# A minibinder against an ArsR-family regulator from Herpetosiphon

Target, an ArsR-family transcriptional regulator: MDKHIKTIAQLNRLVHEPVRLQVMSYLATVDEADFLYLMNELELTQGNLGSHMSKLEAEGYISVTKEFVARRPRTSYRLTSDGKVAIKQYWRLMRSIASDVND

Starting minibinder, 94 residues: GEEEEEEEEEEREGAFVRFREDDKGDDLAEEMFEVLIKIYILVKILEERERESEDEEERREARELIEFLKEVIKILRKLLRILRRAMRRREARQ

Backbone model:
Amino acid sequence: MDKHIKTIAQLNRLVHEPVRLQVMSYLATVDEADFLYLMNELELTQGNLGSHMSKLEAEGYISVTKEFVARRPRTSYRLTSDGKVAIKQYWRLMRSIASDVND
Amino acid sequence: GEEEEEEEEEEREGAFVRFREDDKGDDLAEEMFEVLIKIYILVKILEERERESEDEEERREARELIEFLKEVIKILRKLLRILRRAMRRREARQ
């Protein structure tokens, strides 16, 4: 029992937040995605997603790429190396908690 | 305030994503499903231990862990649904 409590205390609280966890976990499955795609795919409002993306960027977990495609600006997001490590570590700890289910 | 979010909203309906070339996304979804099942079972085990324990400290620890894991279950269920839907749409386009 105490092992699970200690494992939970190790969880990255910034990553554990429901919206940020969804964003980082989804971004781990693609190379990059723009804001509108994430909004639609994760079923989030603009304001909610925007504030969380700012926090993830400030922590260095995502990066922003701005380019010009077909004469239109495009802003896309991807996990940084730190972001990839953070989400991988989060799931590693979750697997550790789950591994005790076998009794 | 950044003006970038407002500009992207005005551009068009089109959304952009670049998919991975490997199957790591599919592996993640399957791994998450296994974790979800095991956490659900762990909650049931902990609920039984809470009911049977005569040690108040043990009951308190079990209640805290149960509450935390139930929140994790809610997050995982939503995320797994989203990821599986995205995978099906990606396969349909190929």

The site was largely helical. The starting binder laid its second and third helices across a target surface that included Ile8, Leu21, Tyr26, Trp91 and Met94, while binder loop residues 15 to 20 ran alongside target residues 28 to 37.

All structures and binding outcomes here were computed, and none was measured in the laboratory. Each design was made from the best one so far, called the reference, and compared with it.

## E5R + R81Y

The predicted outcome of E5R + R81Y was no real change in binding. Binder position 5, in the first helix, made no steady target contact with either charge. Tyr81 only grazed target Glu43, with which Arg81 had formed a salt bridge, suggesting that this pairing was dispensable. The starting design remained the reference.

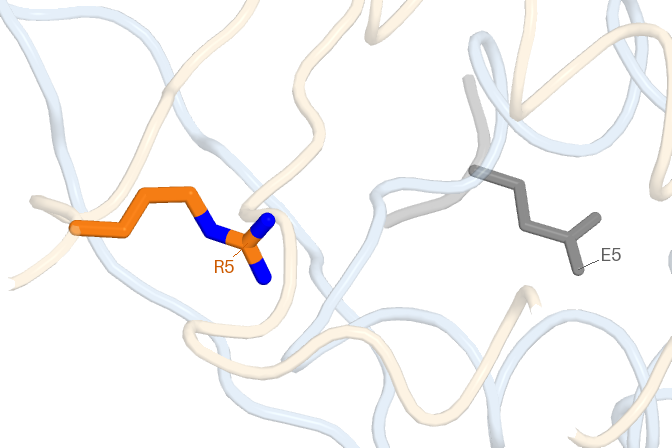
E5R, with the old binder laid onto the new pose and no target residue near enough to draw; close-ups show old side chains in gray, new ones in orange and target residues in blue. Dashes in these pictures mark polar contacts in a single prediction; the text follows the consensus of the predictions, so the two can differ.

## V35I + L65F

Binding was evaluated for V35I + L65F, which was predicted to help. In the second helix, Ile35 rested against target Arg95 as valine had. In the third, Phe65 kept leucine's contacts with target His4 and Ile8 and also reached Ile97. The larger ring may have filled this mostly nonpolar patch better, although neither change was tested alone. Both were carried forward.

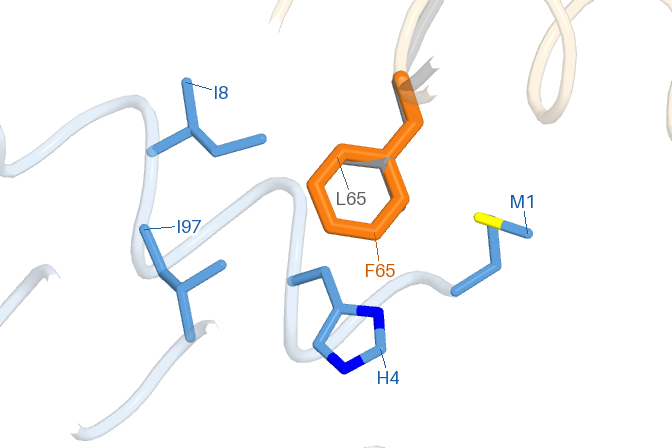
L65F beside target Met1, His4, Ile8 and Ile97.

## V17G + L42H

Introducing V17G + L42H brought a steep decline in predicted binding. Binder Val17 had nestled among target Val30, Ala33 and Tyr37; glycine held none of them, and neighboring Phe16 lost its backbone-to-backbone hydrogen bond with target Asp34. His42 touched target Val101 just as leucine had, so an unseated loop was the likelier cause. The reference stood.

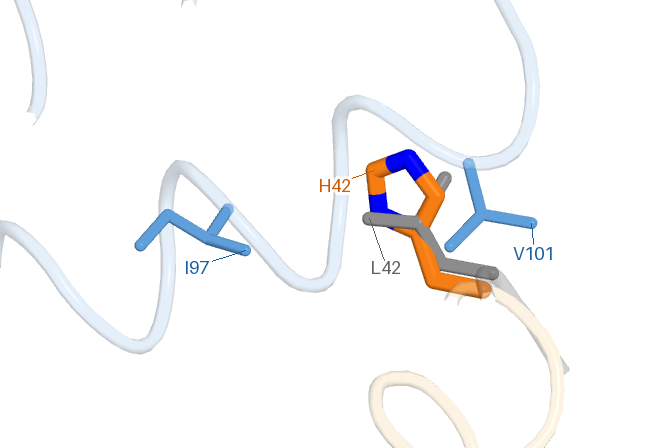
L42H beside target Ile97 and Val101.

## V17Q + R18E + L28K

The V17Q + R18E + L28K variant was modelled to bind far less tightly than the reference and was discarded. Polar Gln17 lost valine's packing. Binder Arg18 had made backbone hydrogen bonds with target Asp31 and Glu32 and a salt bridge with Glu32, whereas Glu18, plausibly repelled by these acids, made no steady contact. Lys28 lay against target Thr29, which leucine had only brushed. The loop again appeared to have let go, though no single change could be blamed.

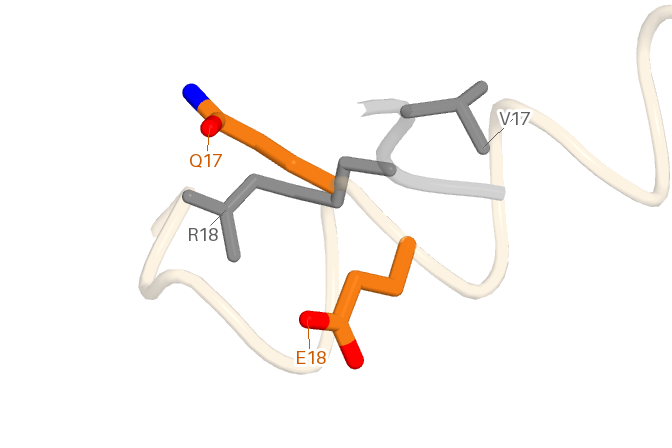
R18E and V17Q, with the old binder laid onto the new pose and no target residue near enough to draw.

## I82A

I82A was flagged for a possible affinity gain. Ile82, in the binder's third helix, had leaned on target Glu41 and Leu42, while alanine met Tyr26 instead. Elsewhere, binder Leu28 gained packing with target Ala28, and binder Arg20 with target Asp31. Trimming a branched side chain may have let the helix settle more comfortably. This design became the reference.

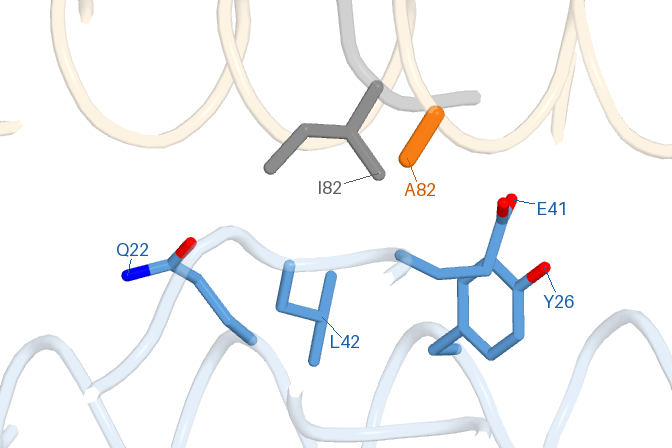
I82A among target Gln22, Tyr26, Glu41 and Leu42.

## L28G

Against the reference, L28G lost heavily on predicted affinity and was rejected. The contact with target Ala28 vanished. Farther along the second helix, binder Glu34 lost a salt bridge to target Arg95, and binder Ile39 left target Met94. Since glycine both removes packing and favors helix unwinding, the damage probably extended beyond the missing side chain.

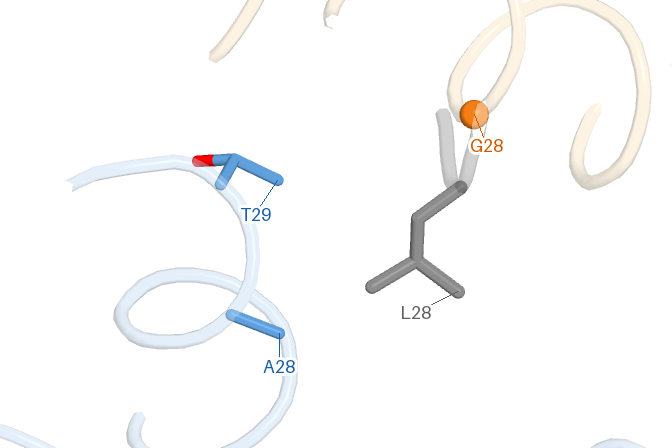
L28G beside target Ala28 and Thr29.

## A15R + M32L + V72I

The outcome of A15R + M32L + V72I was a computed gain in binding. Binder Ala15 had made a backbone hydrogen bond to target Asp34, while arginine only skimmed Asp34 and Tyr37. Leu32 and Ile72 kept their predecessors' partners, target Trp91 and Met94 respectively. A closer nonpolar fit was conceivable, but the contacts did not explain the gain. All three changes entered the reference.

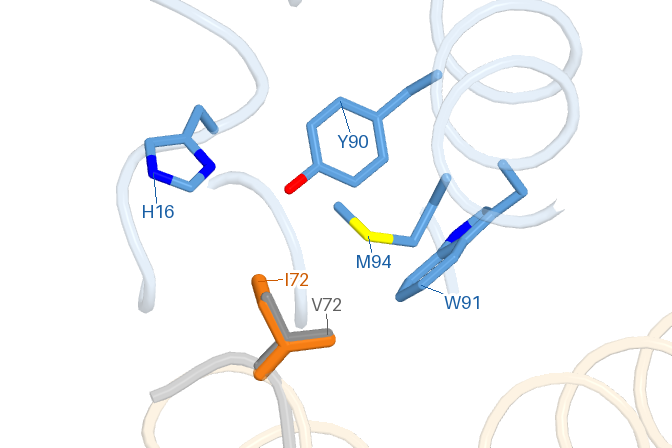
V72I near target His16, Tyr90, Trp91 and Met94.

## A86L

When evaluated, A86L neither helped nor hurt predicted binding. Alanine had touched target Tyr26, and the longer leucine reached Val30. Binder Phe19 meanwhile lost its own contact with target Val30, so the change may simply have traded one contact for another. It was not kept.

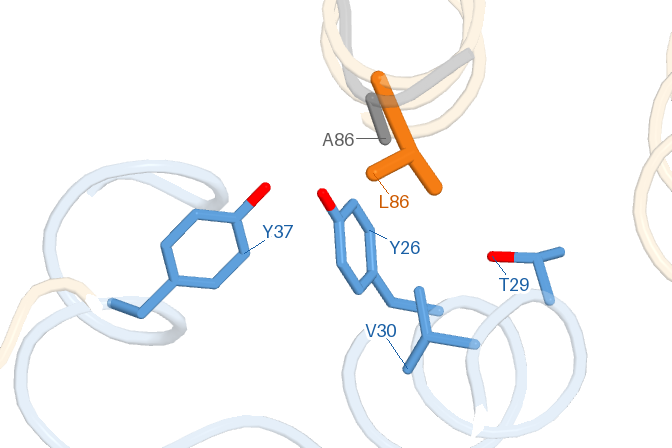
A86L near target Tyr26, Thr29, Val30 and Tyr37.

## F19L + L42K + A86L

Introducing F19L + L42K + A86L produced no real shift in modelled binding. Leu86 again met target Val30, which Leu19 approached less closely than phenylalanine had. Binder Leu42 had packed against target Ala98 and Val101. Lysine kept Ala98 and added hydrogen bonds to His4 and the Ser99 backbone, plus a salt bridge to Asp103. These bonds brought no net benefit, and the reference was unchanged.

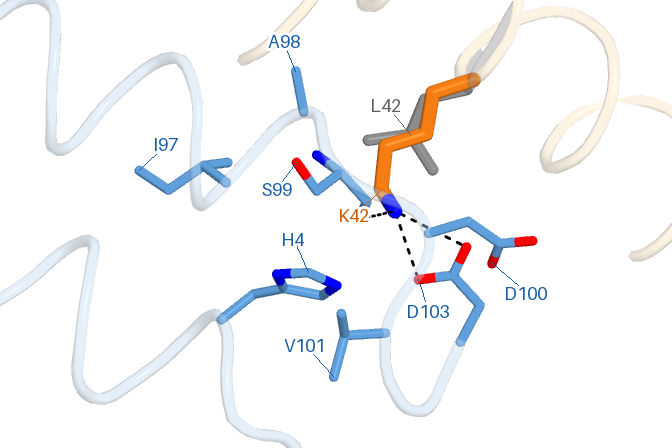
L42K near target His4, Ala98, Ser99, Val101 and Asp103.

## E11L + V17L + I72V

The E11L + V17L + I72V variant was expected to bind about as tightly as the reference, which stayed in place. Binder position 11 barely reached the target with either side chain, and Val72 still met target Met94. Leu17 lost target Ala33 but held Val30 and Tyr37. Set beside the glycine and glutamine designs, this suggested that position 17 needed a nonpolar side chain, with some freedom in shape.

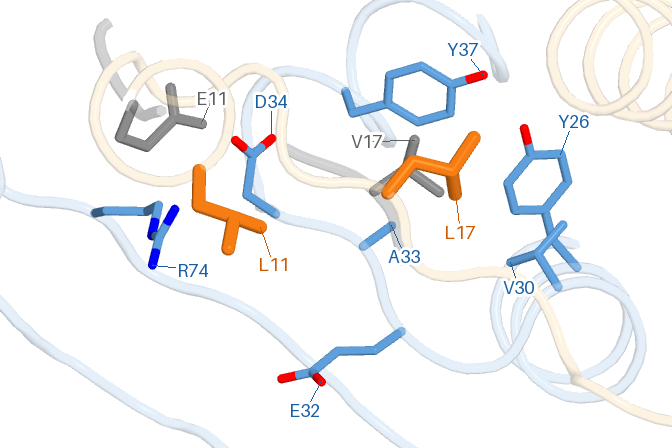
V17L and E11L, with target residues including Val30, Ala33, Tyr37 and Arg74.

## L42K

L42K alone was flagged as possibly making no difference to predicted affinity. Lysine gave up target Val101, retained Ala98, hydrogen-bonded to the Ile97 backbone and again paired with Asp103. At the interface's edge, such bonds may only repay the cost of displacing water and losing nonpolar contact. Leucine was retained.

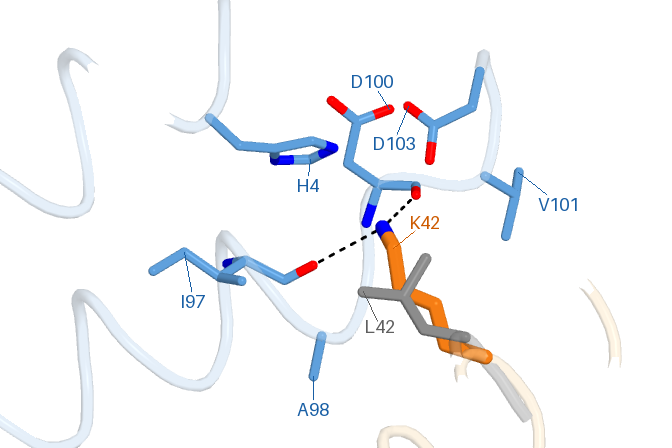
L42K near target Ile97, Ala98, Val101 and Asp103.

## E13G + G25L + R49M

The E13G + G25L + R49M variant lost to the reference on computed affinity and was dropped. Gly13 was as marginal to the interface as glutamate, and Met49 lacked arginine's faint contacts with target Val101 and Asp103. Leu25 pressed on target Thr29, which glycine had barely reached, while binder Leu28 parted from target Ala28 and binder Leu79 from target Tyr26. Added bulk at position 25 may have displaced the helices, but the changes were not separated.

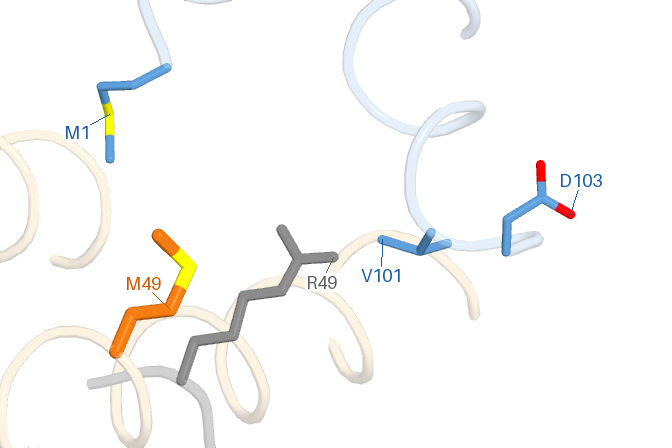
R49M near target Met1, Val101 and Asp103.

## I39L + F65L + R85A

For I39L + F65L + R85A, the predicted outcome was essentially unchanged binding. Leu39 added target Ala98 to isoleucine's contact with Met94, whereas Leu65 kept His4 but lost Ile8 and Ile97. Ala85 gave up arginine's salt bridge and hydrogen bond with target Glu41. Gains may have offset losses, but neither Phe65 nor Arg85 looked indispensable. The reference stood.

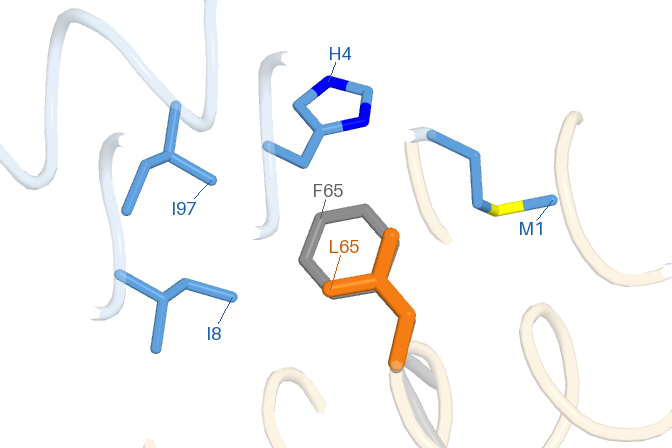
F65L beside target Met1, His4, Ile8 and Ile97.

## R89I

Evaluation of R89I indicated neither help nor harm to modelled binding. Near the end of the third helix, Arg89 had hydrogen-bonded to target Tyr37 and formed a salt bridge with Glu41. Isoleucine simply lay against Tyr37, and this nonpolar contact apparently served about as well. The change was not adopted.

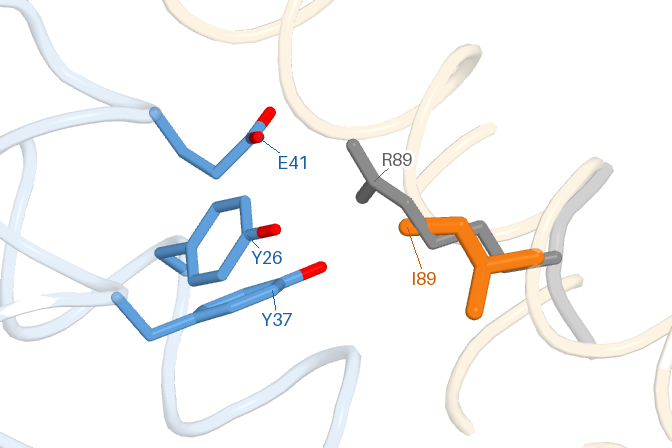
R89I near target Tyr26, Tyr37 and Glu41.

## L32R + L79V + L83I

With L32R + L79V + L83I came a decline in predicted binding. Arg32 still met target Trp91, but brought a charge to a nonpolar contact near target Arg95. Val79 kept target Ser25 and exchanged Tyr26 for Gln22, while Ile83 preserved leucine's contacts with Tyr26 and Thr29. The charge, or the poorer helix preference of valine and isoleucine, could have contributed. None of the changes was kept.

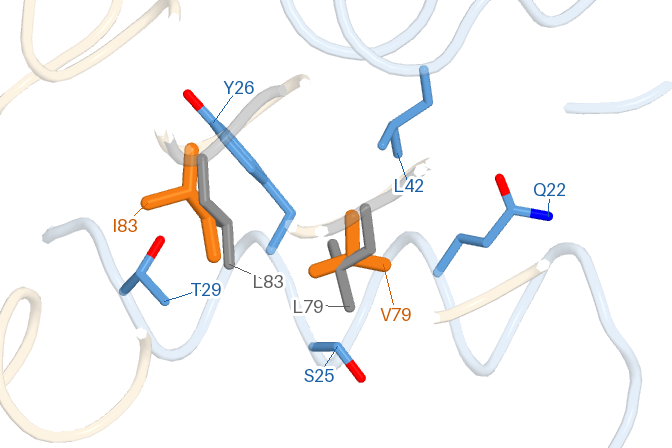
L79V and L83I near target Gln22, Ser25, Tyr26, Thr29 and Leu42.

## E31L + K38M + R85N

The E31L + K38M + R85N variant was predicted to bind less tightly than the reference and was set aside. Leu31 touched target Arg95 but could not form glutamate's salt bridge. Met38 lay closer to target Ala98 and Ser99 than lysine had, and Asn85 scarcely reached target Glu41. Because an earlier design had tolerated losing Arg85, suspicion fell on the missing Glu31 charge, although asparagine also suits helices poorly.

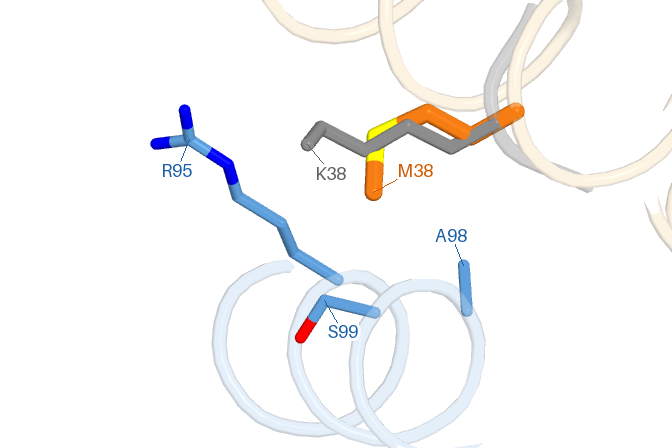
K38M near target Arg95, Ala98 and Ser99.

## F16K + L79M + A86Y

F16K + L79M + A86Y raised a flag for possible affinity loss. Binder Phe16 had spread across target Glu32, Ala33, Asp34, Arg74 and Ser76. Lysine kept the backbone hydrogen bonds to Asp34 but lost most of that packing and placed a positive charge by Arg74. Met79 added target Gln22 to leucine's contacts, and Tyr86 moved from target Tyr26 to Val30. Losing the Phe16 ring was a plausible but unisolated cause, and the reference was retained.

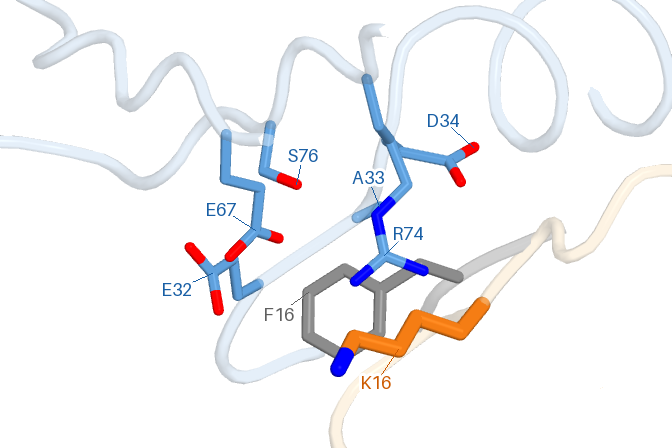
F16K among target Glu32, Ala33, Asp34, Glu67, Arg74 and Ser76.

## I75T

Against the reference, I75T tied on predicted affinity and was not adopted. Threonine lost isoleucine's contact with target Pro18 but held Leu21 and Gln22. Its similar branched shape, with a hydroxyl suited to the nearby glutamine, may explain the tolerance.

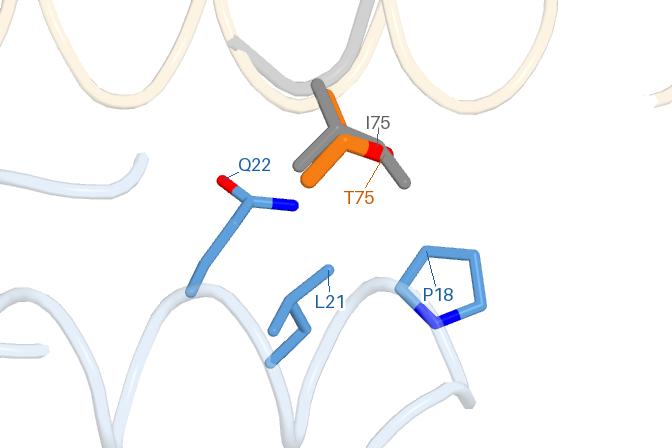
I75T beside target Pro18, Leu21 and Gln22.

## The final design

The best design carried A15R + M32L + V35I + L65F + V72I + I82A. It was predicted to bind far better than the starting design, with a confidently modelled interface.

Final sequence: GEEEEEEEEEEREGRFVRFREDDKGDDLAEELFEILIKIYILVKILEERERESEDEEERREAREFIEFLKEIIKILRKLLRALRRAMRRREARQ

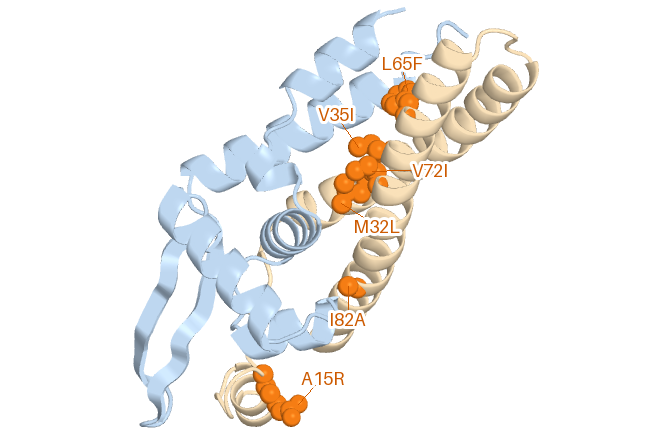
The final complex, with the target pale blue, the binder pale orange and side chains that differ from the start as orange spheres.

## What this target wants from a binder

The predictions favored a binder loop held along target residues 30 to 37, with aromatic Phe16 reaching Arg74, valine or leucine at 17 against Val30 and Tyr37, and Arg18 facing Glu32. Backbone hydrogen bonds to target Glu32 and Asp34 accompanied this packing.

On the helices, they favored nonpolar side chains: binder Leu28 against target Ala28, Leu32 and Ile35 at Trp91, Phe65 near Ile8 and Ile97, isoleucine or valine at 72 against Met94, and Leu79 and Leu83 over Tyr26. Position 82 did better with alanine than isoleucine. Binder Glu31 opposite target Arg95 appeared worth keeping, while salt bridges from binder positions 42, 81, 85 and 89 offered no clear advantage.

The clearest single change to avoid was glycine at binder position 28. On the evidence of combined changes, the predictions also disfavored glycine or glutamine at 17, an acid at 18, bulk at 25, and positive charge at 16 or 32.